The target is a helix-turn-helix domain-containing protein from Bacteroidales.

Target sequence: EAWLEWSRNIALSLVEYMESNGLNRNGLAERLGGSPQYISKILSGKVNFSFKSIAELEQKLNIKLLDVLELA

Starting antibody Fv, with VH and VL each numbered sequentially: VH: EVQLVESGGGLVQPGGSLRLSCAASGFTISDYPMHWVRQAPGKGLEWVASIDLEDGDIYYADSVKGRFTISADTSKNTAYLQMNSLRAEDTAVYYCARDIPKAPVSNAFDYWGQGTLVTVSS VL: DIQMTQSPSSLSASVGDRVTITCRASQSIDYYLAWYQQKPGKAPKLLIYSANYLKSGVPSRFSGSRSGTDFTLTISSLQPEDFATYYCQQDRSTPFTFGEGTKVEIK

Modelled complex:
């Protein structure tokens, strides 16, 4: 399903962020203010993210995960 | 800056032993799975061994099982490959590599050292 | 063990050509496939992981795709710096097996 591909790509973008910033899962948890369970979930590639949750990730990490204008 | 530096390669006779070292900087070795990959002259890549200090998991290729031992010293931020009972077919450049940040979506190797040559010959 | 059958073993192409390299897994590996580039005398460099995710800093002319157990690395417009040997690797389970490699030569 298309949303699983989007979820996987978001997870991979977060992995790339971790690599670029020298972070492990605990470091990502600290930056997001989240639990270890939350980090495992968002990195699973199987989350149906809301637009709100994507925006929160983008703000907290200062990255781009969603680009709606590319579809137009 | 992430760096991996292998050392300990050299010329050794069949049946001999060598210990390879992989000194890591720019990250903590206990946070990432570490791998050894070898490449015989003019040949392709062969995975040799992996260690995940977080989970305690250690894996070996069948071709080296019982002869090679992967380990790590967290106080020195260094991984090791102890190679015993060496054979001519073990001749290769040995690379150490780090996994990408641990996540369920991939286990790819994102940083590699420069390699150290092991030659097993009479 | 999961075998990775990579083809072709070598190819020659001109600058600007579209180049395609394939790997077939002997069983399902989902999206657990990586592509590496290796230049002579150098360590491999990760290009693509999770079958089709481009690593940061890798030129956009590189892409990956999956159809079942068949995986493809595509270089949309070959450049002189793309002369190298390319390897696929399954990373689903140990032993983490590599394909035999594809040597890309510029005509």
């Amino acid at each position: 399903e298309a949303w699983l591909e989007w979820s996987r790509n978001i997870a991979l973008s977060l992995v790339e962020y971790m690599e670029s910033n020298g972070l492990n899962r605990n470091g990502l948890a600290e930056r997001l203010g989240g639990s270890p369970q939350y980090i495992s979930k968002i990195l699973s590639g199987k989350v149906n993210f809301s637009f709100k949750s994507i925006a929160e990730l983008e703000q907290k990490l200062n990255i781009k995960l969603l680009d709606v204008l590319e579809l137009a | 800056e992430v760096q991996l530096v292998e050392s300990g390669g050299g010329l050794v006779q069949p049946g001999g032993s060598l210990r390879l070292s992989c000194a890591a900087s720019g990250f903590t070795i206990s946070d990432y799975p570490m791998h050894w990959v070898r490449q015989a002259p003019g040949k392709g890549l062969e995975w040799v061994a992996s260690i995940d200090l977080e989970d305690g998991d250690i894996y070996y290729a069948d071709s080296v099982k019982g002869r090679f031992t992967i380990s790590a010293d967290t106080s020195k931020n260094t991984a090791y490959l102890q190679m015993n009972s060496l054979r001519a077919e073990d001749t290769a450049v040995y690379y150490c590599a780090r996994d990408i940040p641990k996540a369920p979506v991939s286990n790819a190797f994102d940083y590699w050292g420069q390699g150290t040559l092991v030659t097993v010959s009479s | 063990d999961i075998q990775m059958t990579q083809s072709p073993s070598s190819l020659s192409a001109s600058v600007g050509d579209r180049v395609t390299i394939t790997c077939r897994a002997s069983q399902s590996i989902d999206y657990y496939l990586a592509w590496y580039q290796q230049k002579p005398g150098k360590a491999p460099k990760l290009l693509i992981y999770s079958a089709n995710y481009l690593k940061s800093g890798v030129p956009s002319r590189f892409s990956g795709s999956r159809s079942g157990t068949d995986f493809t690395l595509t270089i949309s417009s070959l450049q002189p710096e793309d002369f190298a040997t390319y390897y696929c690797q399954q990373d689903r389970s140990t032993p983490f097996t590599f394909g035999e490699g594809t040597k890309v030569e510029i005509k």

All structures and binding outcomes described here are computed predictions, with no experimental measurements behind them.

## Mutant 1: VH E54W

The binder carrying VH E54W is predicted to underperform the starting design in binding the target. VH Glu54, in CDR-H2, forms a salt bridge with target Arg25. Tryptophan replaces that negative charge with a bulky neutral ring, and the mutant cannot be placed reliably on the target. Loss of the charge pair is a plausible cause, although the added bulk may also matter.

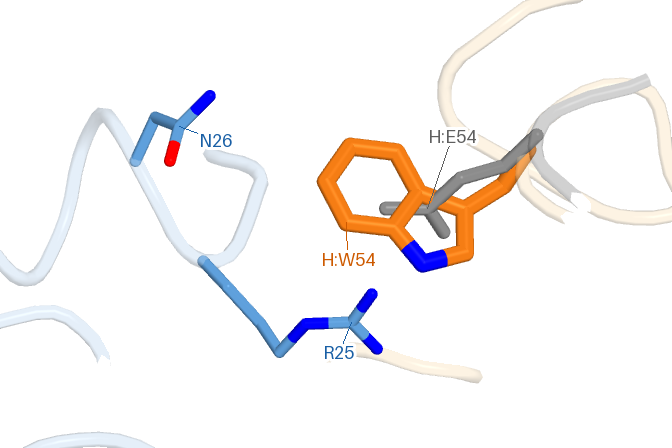
VH E54W laid onto the earlier design's pose near target Arg25 and Asn26, with the old side chain gray, the new one orange and target residues blue. Each close-up shows one of several predicted models, with close polar atoms joined by dashes; only those that persist from model to model count as bonds in the text.

## Mutant 2: VH R98L

Engineered into the starting design, VH R98L loosens predicted binding. VH Arg98, at the base of CDR-H3, makes a salt bridge with Glu19 on a target helix. Leucine can offer a carboxylate neither a countercharge nor a hydrogen bond, which may explain why no dependable bound structure emerges. Arginine stays.

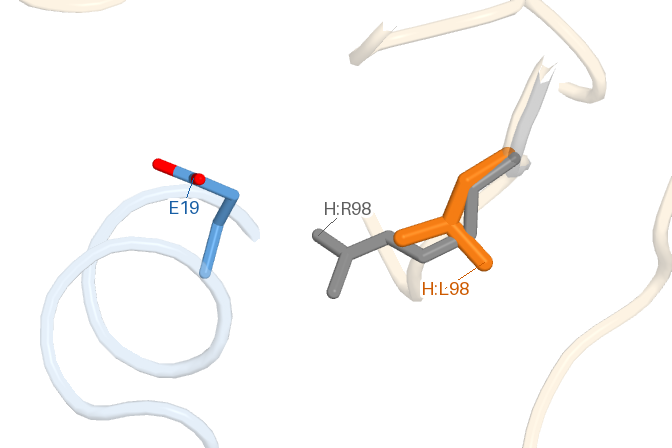
VH R98L superimposed on the earlier design's pose, beside target Glu19.

## Mutant 3: VH E54Q

If we introduce VH E54Q, we see looser predicted binding than with the starting design. Glutamine is close to glutamate in size and remains polar, but it cannot form the salt bridge with target Arg25, and the mutant's placement is uncertain. Since both neutral replacements fare poorly, charge appears to be what this design needs from VH Glu54, which is retained.

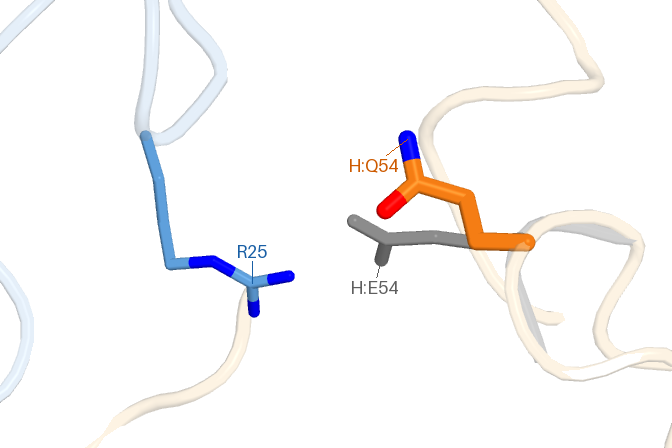
VH E54Q overlaid on the earlier design's pose, with target Arg25.

## Mutant 4: VL S50G

The binder bearing VL S50G is predicted to hold the target better than the starting design. In CDR-L2, VL Ser50 hydrogen bonds to target Arg8 through both backbone and side chain, and rests against target Leu12. Glycine keeps only the backbone bond, while nearby VL Tyr53 gains packing against target Ser13. Removing the side chain may let the loop settle more favorably against the helix. This mutant becomes the best design so far.

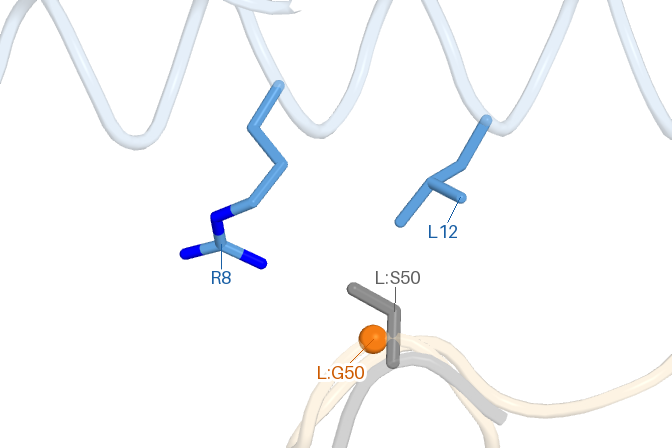
VL S50G with target Arg8 and Leu12.

## Mutant 5: VH P104E

The modelled interaction of the VH P104E mutant is far weaker than that of the best design so far. VH Pro104, in CDR-H3, lies against target Leu43 and Ser44. Glutamate exchanges a compact ring that restrains the backbone for a flexible, charged side chain. The loop may depend on that restraint in the present design, but without a trustworthy model of the complex the cause remains open. The mutation is not kept.

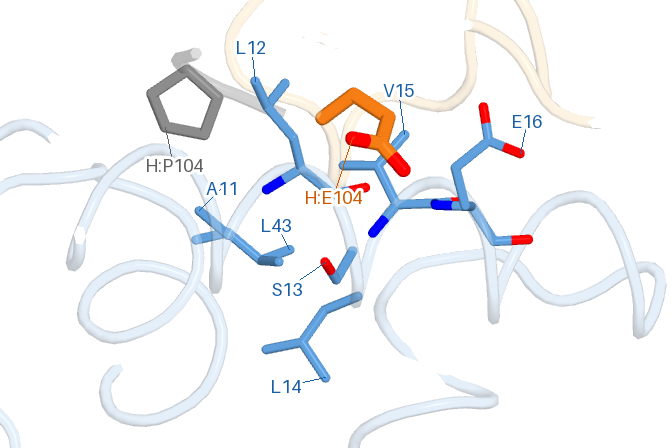
VH P104E laid onto the earlier design's pose, with target Ala11 through Glu16 and Leu43.

## Mutant 6: VH P104D

Carrying VH P104D, the binder is expected to bind less well than the best design so far. Aspartate also removes the proline ring that meets target Leu43 and Ser44, and its own contacts cannot be assigned with confidence. In this background, neither acidic residue seems to make up for the proline's packing or rigidity, so VH Pro104 stays.

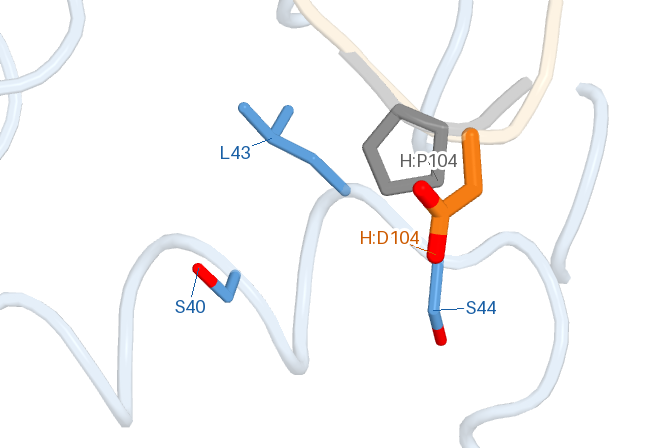
VH P104D with target Ser40, Leu43 and Ser44.

## Mutant 7: VH Y32H

Built into the best design so far, VH Y32H leaves predicted binding about the same. VH Tyr32, in CDR-H1, only grazes target Leu23, and histidine makes no lasting contact at all. Its neighbor VH Asp31 picks up a hydrogen bond and packing with target Asn24, with no evident net benefit. The tyrosine seems to contribute little at this stage, and the mutation is not carried forward.

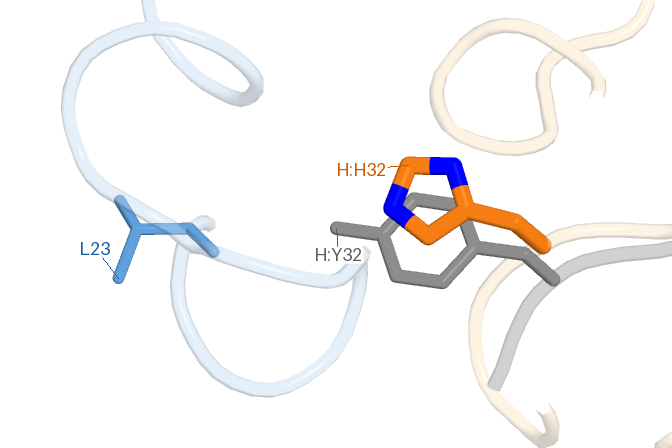
VH Y32H beside target Leu23.

## Mutant 8: VH K102Q

If we introduce VH K102Q, computed binding becomes much looser than in the best design so far. VH Lys102, in CDR-H3, leans against target Arg25, bringing two positive charges close together. Neutral glutamine would remove that repulsion, yet the mutant has no well-defined position on the target. The contacts do not explain so large a loss, and lysine is kept.

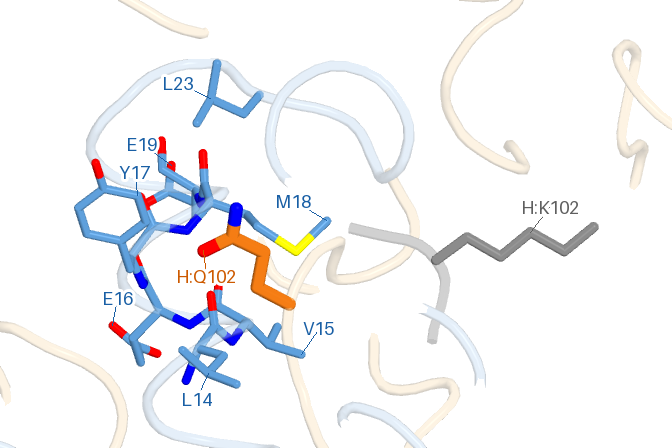
VH K102Q overlaid on the earlier design's pose, with target Leu14 through Glu19 and Leu23.

## Mutant 9: VL Y31L

The binder bearing VL Y31L is predicted to hold the target far less well than the best design so far. VL Tyr31, in CDR-L1, packs against target Arg8, and an aromatic ring suits the flat, positively charged end of an arginine. Leucine is hydrophobic but has no such face. No reliable complex is obtained, so the need for a ring is an inference. Tyrosine remains.

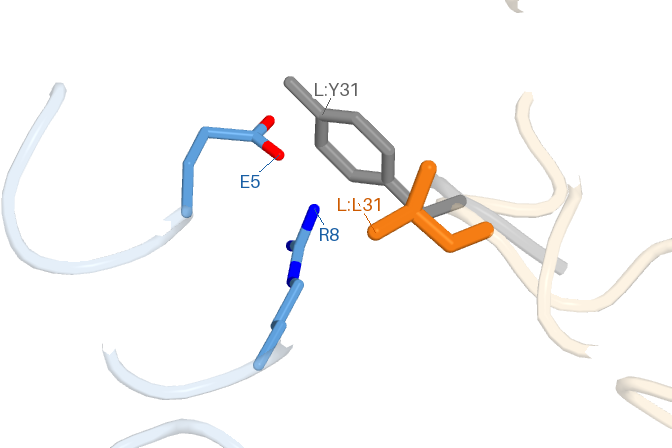
VL Y31L with target Glu5 and Arg8.

## Mutant 10: VH D110Y

The modelled interaction of the VH D110Y mutant gains greatly in strength over the best design so far. VH Asp110, in CDR-H3, holds a negative charge close to target Glu19. Tyrosine removes that charge, packs against target Glu16 and Glu19, and hydrogen bonds to Glu16. The gain probably comes from replacing repulsion with favorable contact on this acidic face of the helix.

The wider interface also shifts. VH Asp31 gains a hydrogen bond and packing with target Asn24, VH Tyr32 bonds to the backbone of target Leu23, and the charge of VH Lys102 no longer sits close to target Arg25. In exchange, VH Glu54 loses its salt bridge with that arginine, and VH Pro101 no longer touches target Val15. This mutant, which retains VL S50G, becomes the best design so far.

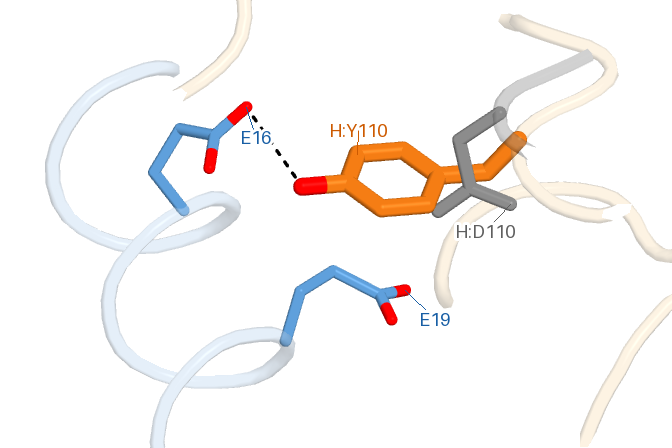
VH D110Y with target Glu16 and Glu19.

## Mutant 11: VH K102N

The binder carrying VH K102N falls short of the best design so far in predicted binding. Lysine and asparagine make the same backbone hydrogen bond to target Arg25, so the contacts do not account for the difference. Together with the glutamine result, this suggests that the length or charge of lysine matters indirectly, perhaps through the shape of the loop. VH Lys102 stays.

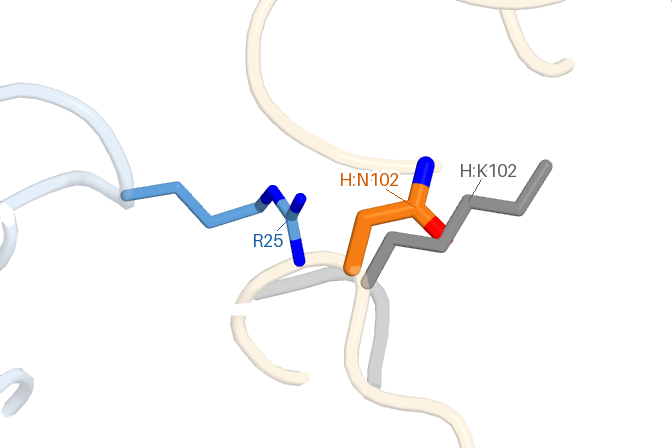
VH K102N beside target Arg25.

## Mutant 12: VH P104E

Engineered into the best design so far, which now contains VH Tyr110, VH P104E tightens predicted binding. Where proline simply rests on target Leu43 and Ser44, glutamate keeps the Ser44 contact and reaches target Lys46, adding packing and a salt bridge. It also forms a hydrogen bond between its backbone and that of target Leu43, possibly using the amide hydrogen that proline lacks.

The same mutation is strongly unfavorable in mutant 5, and the two backgrounds differ only by VH D110Y. Tyrosine may therefore position CDR-H3 so that the glutamate can find its partners. This mutant becomes the best design so far.

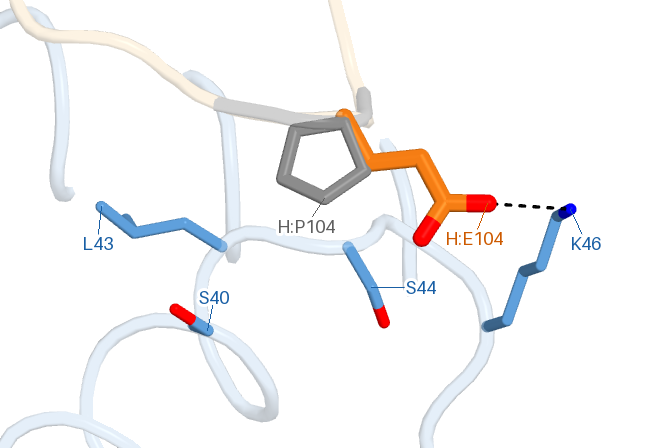
VH P104E with target Ser40, Leu43, Ser44 and Lys46.

## Mutant 13: VH R98S

If we introduce VH R98S, we see far looser predicted binding than with the best design so far. Serine is short and neutral, and no stable contact replaces the salt bridge to target Glu19. VH Tyr32 also loses its bond to target Leu23, and VH Glu104 loses its backbone bond with target Leu43 and its packing against Lys46.

New contacts from VH Glu54 and Lys102 to target Arg25, and from VH Tyr111 to target Glu19, do not compensate. As with leucine, the result points to the arginine's charge pair as an anchor, and VH Arg98 is retained.

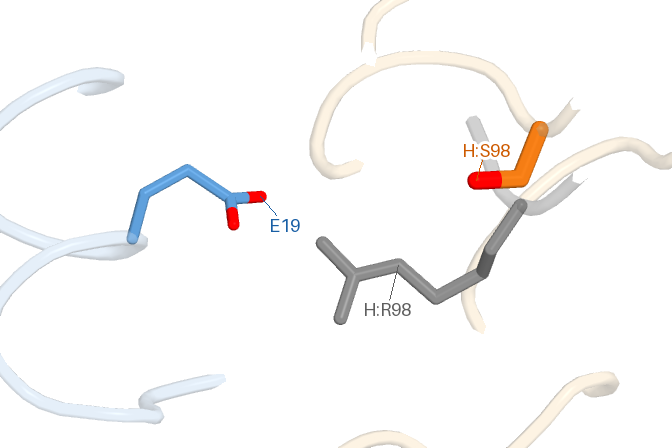
VH R98S beside target Glu19.

## Mutant 14: VH Y110R

The binder bearing VH Y110R is expected to hold the target about as well as the best design so far. Arginine gives up the tyrosine's packing against target Glu16 but still lies against Glu19, and it forms salt bridges with both. Charge pairing thus appears to serve about as well as a ring with a hydrogen-bonding hydroxyl. With no clear gain, tyrosine stays.

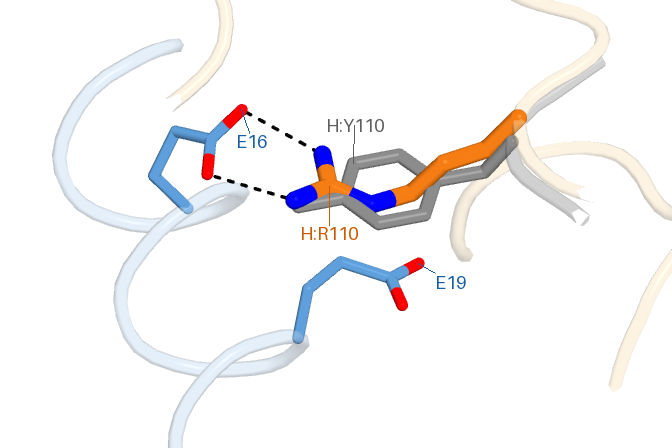
VH Y110R with target Glu16 and Glu19.

## Mutant 15: VH Y110L

The modelled interaction of the VH Y110L mutant loses strength against the best design so far. Leucine still touches target Glu19, but both the hydrogen bond and the packing with Glu16 disappear. So do the hydrogen bonds from VH Tyr32, Lys102 and Glu104 to target Leu23, Arg25 and Leu43, respectively.

Earlier features return: VH Glu54 pairs with target Arg25, the charge of VH Lys102 approaches that arginine, and VH Pro101 meets target Val15. Hydrophobic contact alone seems unable to match a side chain that engages both glutamates, and the mutation is not kept.

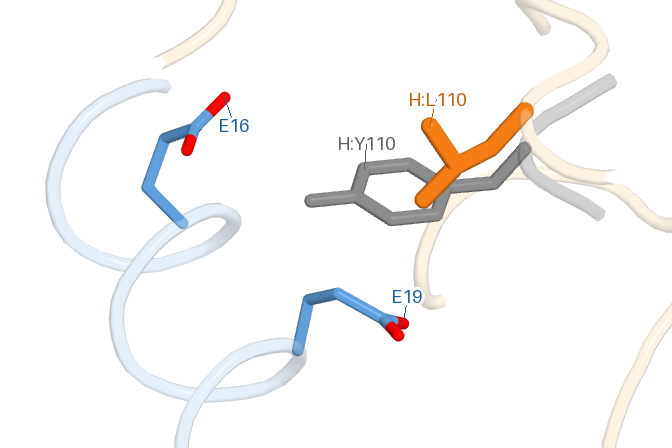
VH Y110L with target Glu16 and Glu19.

## The final design and the target's preferences

The best design overall is mutant 12, which combines VL S50G, VH D110Y and VH P104E. It is predicted to bind far better than the starting design, and its interface is modelled with confidence.

Final sequence: VH: EVQLVESGGGLVQPGGSLRLSCAASGFTISDYPMHWVRQAPGKGLEWVASIDLEDGDIYYADSVKGRFTISADTSKNTAYLQMNSLRAEDTAVYYCARDIPKAEVSNAFYYWGQGTLVTVSS VL: DIQMTQSPSSLSASVGDRVTITCRASQSIDYYLAWYQQKPGKAPKLLIYGANYLKSGVPSRFSGSRSGTDFTLTISSLQPEDFATYYCQQDRSTPFTFGEGTKVEIK

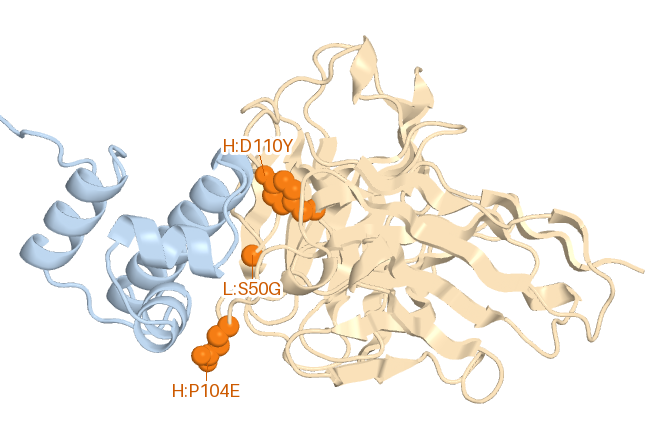
The whole final complex, with the target pale blue, the binder pale orange and the side chains that differ from the start as orange spheres.

The predictions favor a binder that complements the target's acidic Glu16 and Glu19, with arginine at VH 98 and tyrosine or arginine at VH 110. Near target Arg8, they favor an aromatic side chain at VL 31 and glycine over serine at VL 50. Lysine is preferred at VH 102, and glutamate at VH 104 suits target Lys46 once VH Tyr110 is present. VH Ile100, Pro101, Ala103 and Val105, with VL Tyr49 and Tyr53, cover the hydrophobic surface formed by target Leu12, Val15, Met18 and Leu43, although no mutant tests them.

The predictions disfavor aspartate or leucine at VH 110, loss of the positive charge at VH 98, amide side chains at VH 102 and leucine at VL 31. Other cautions depend on context. Neutral replacements at VH 54 weaken predicted binding in the starting design, although its salt bridge is absent from the final one, and acidic residues at VH 104 are unfavorable while VH 110 is still aspartate.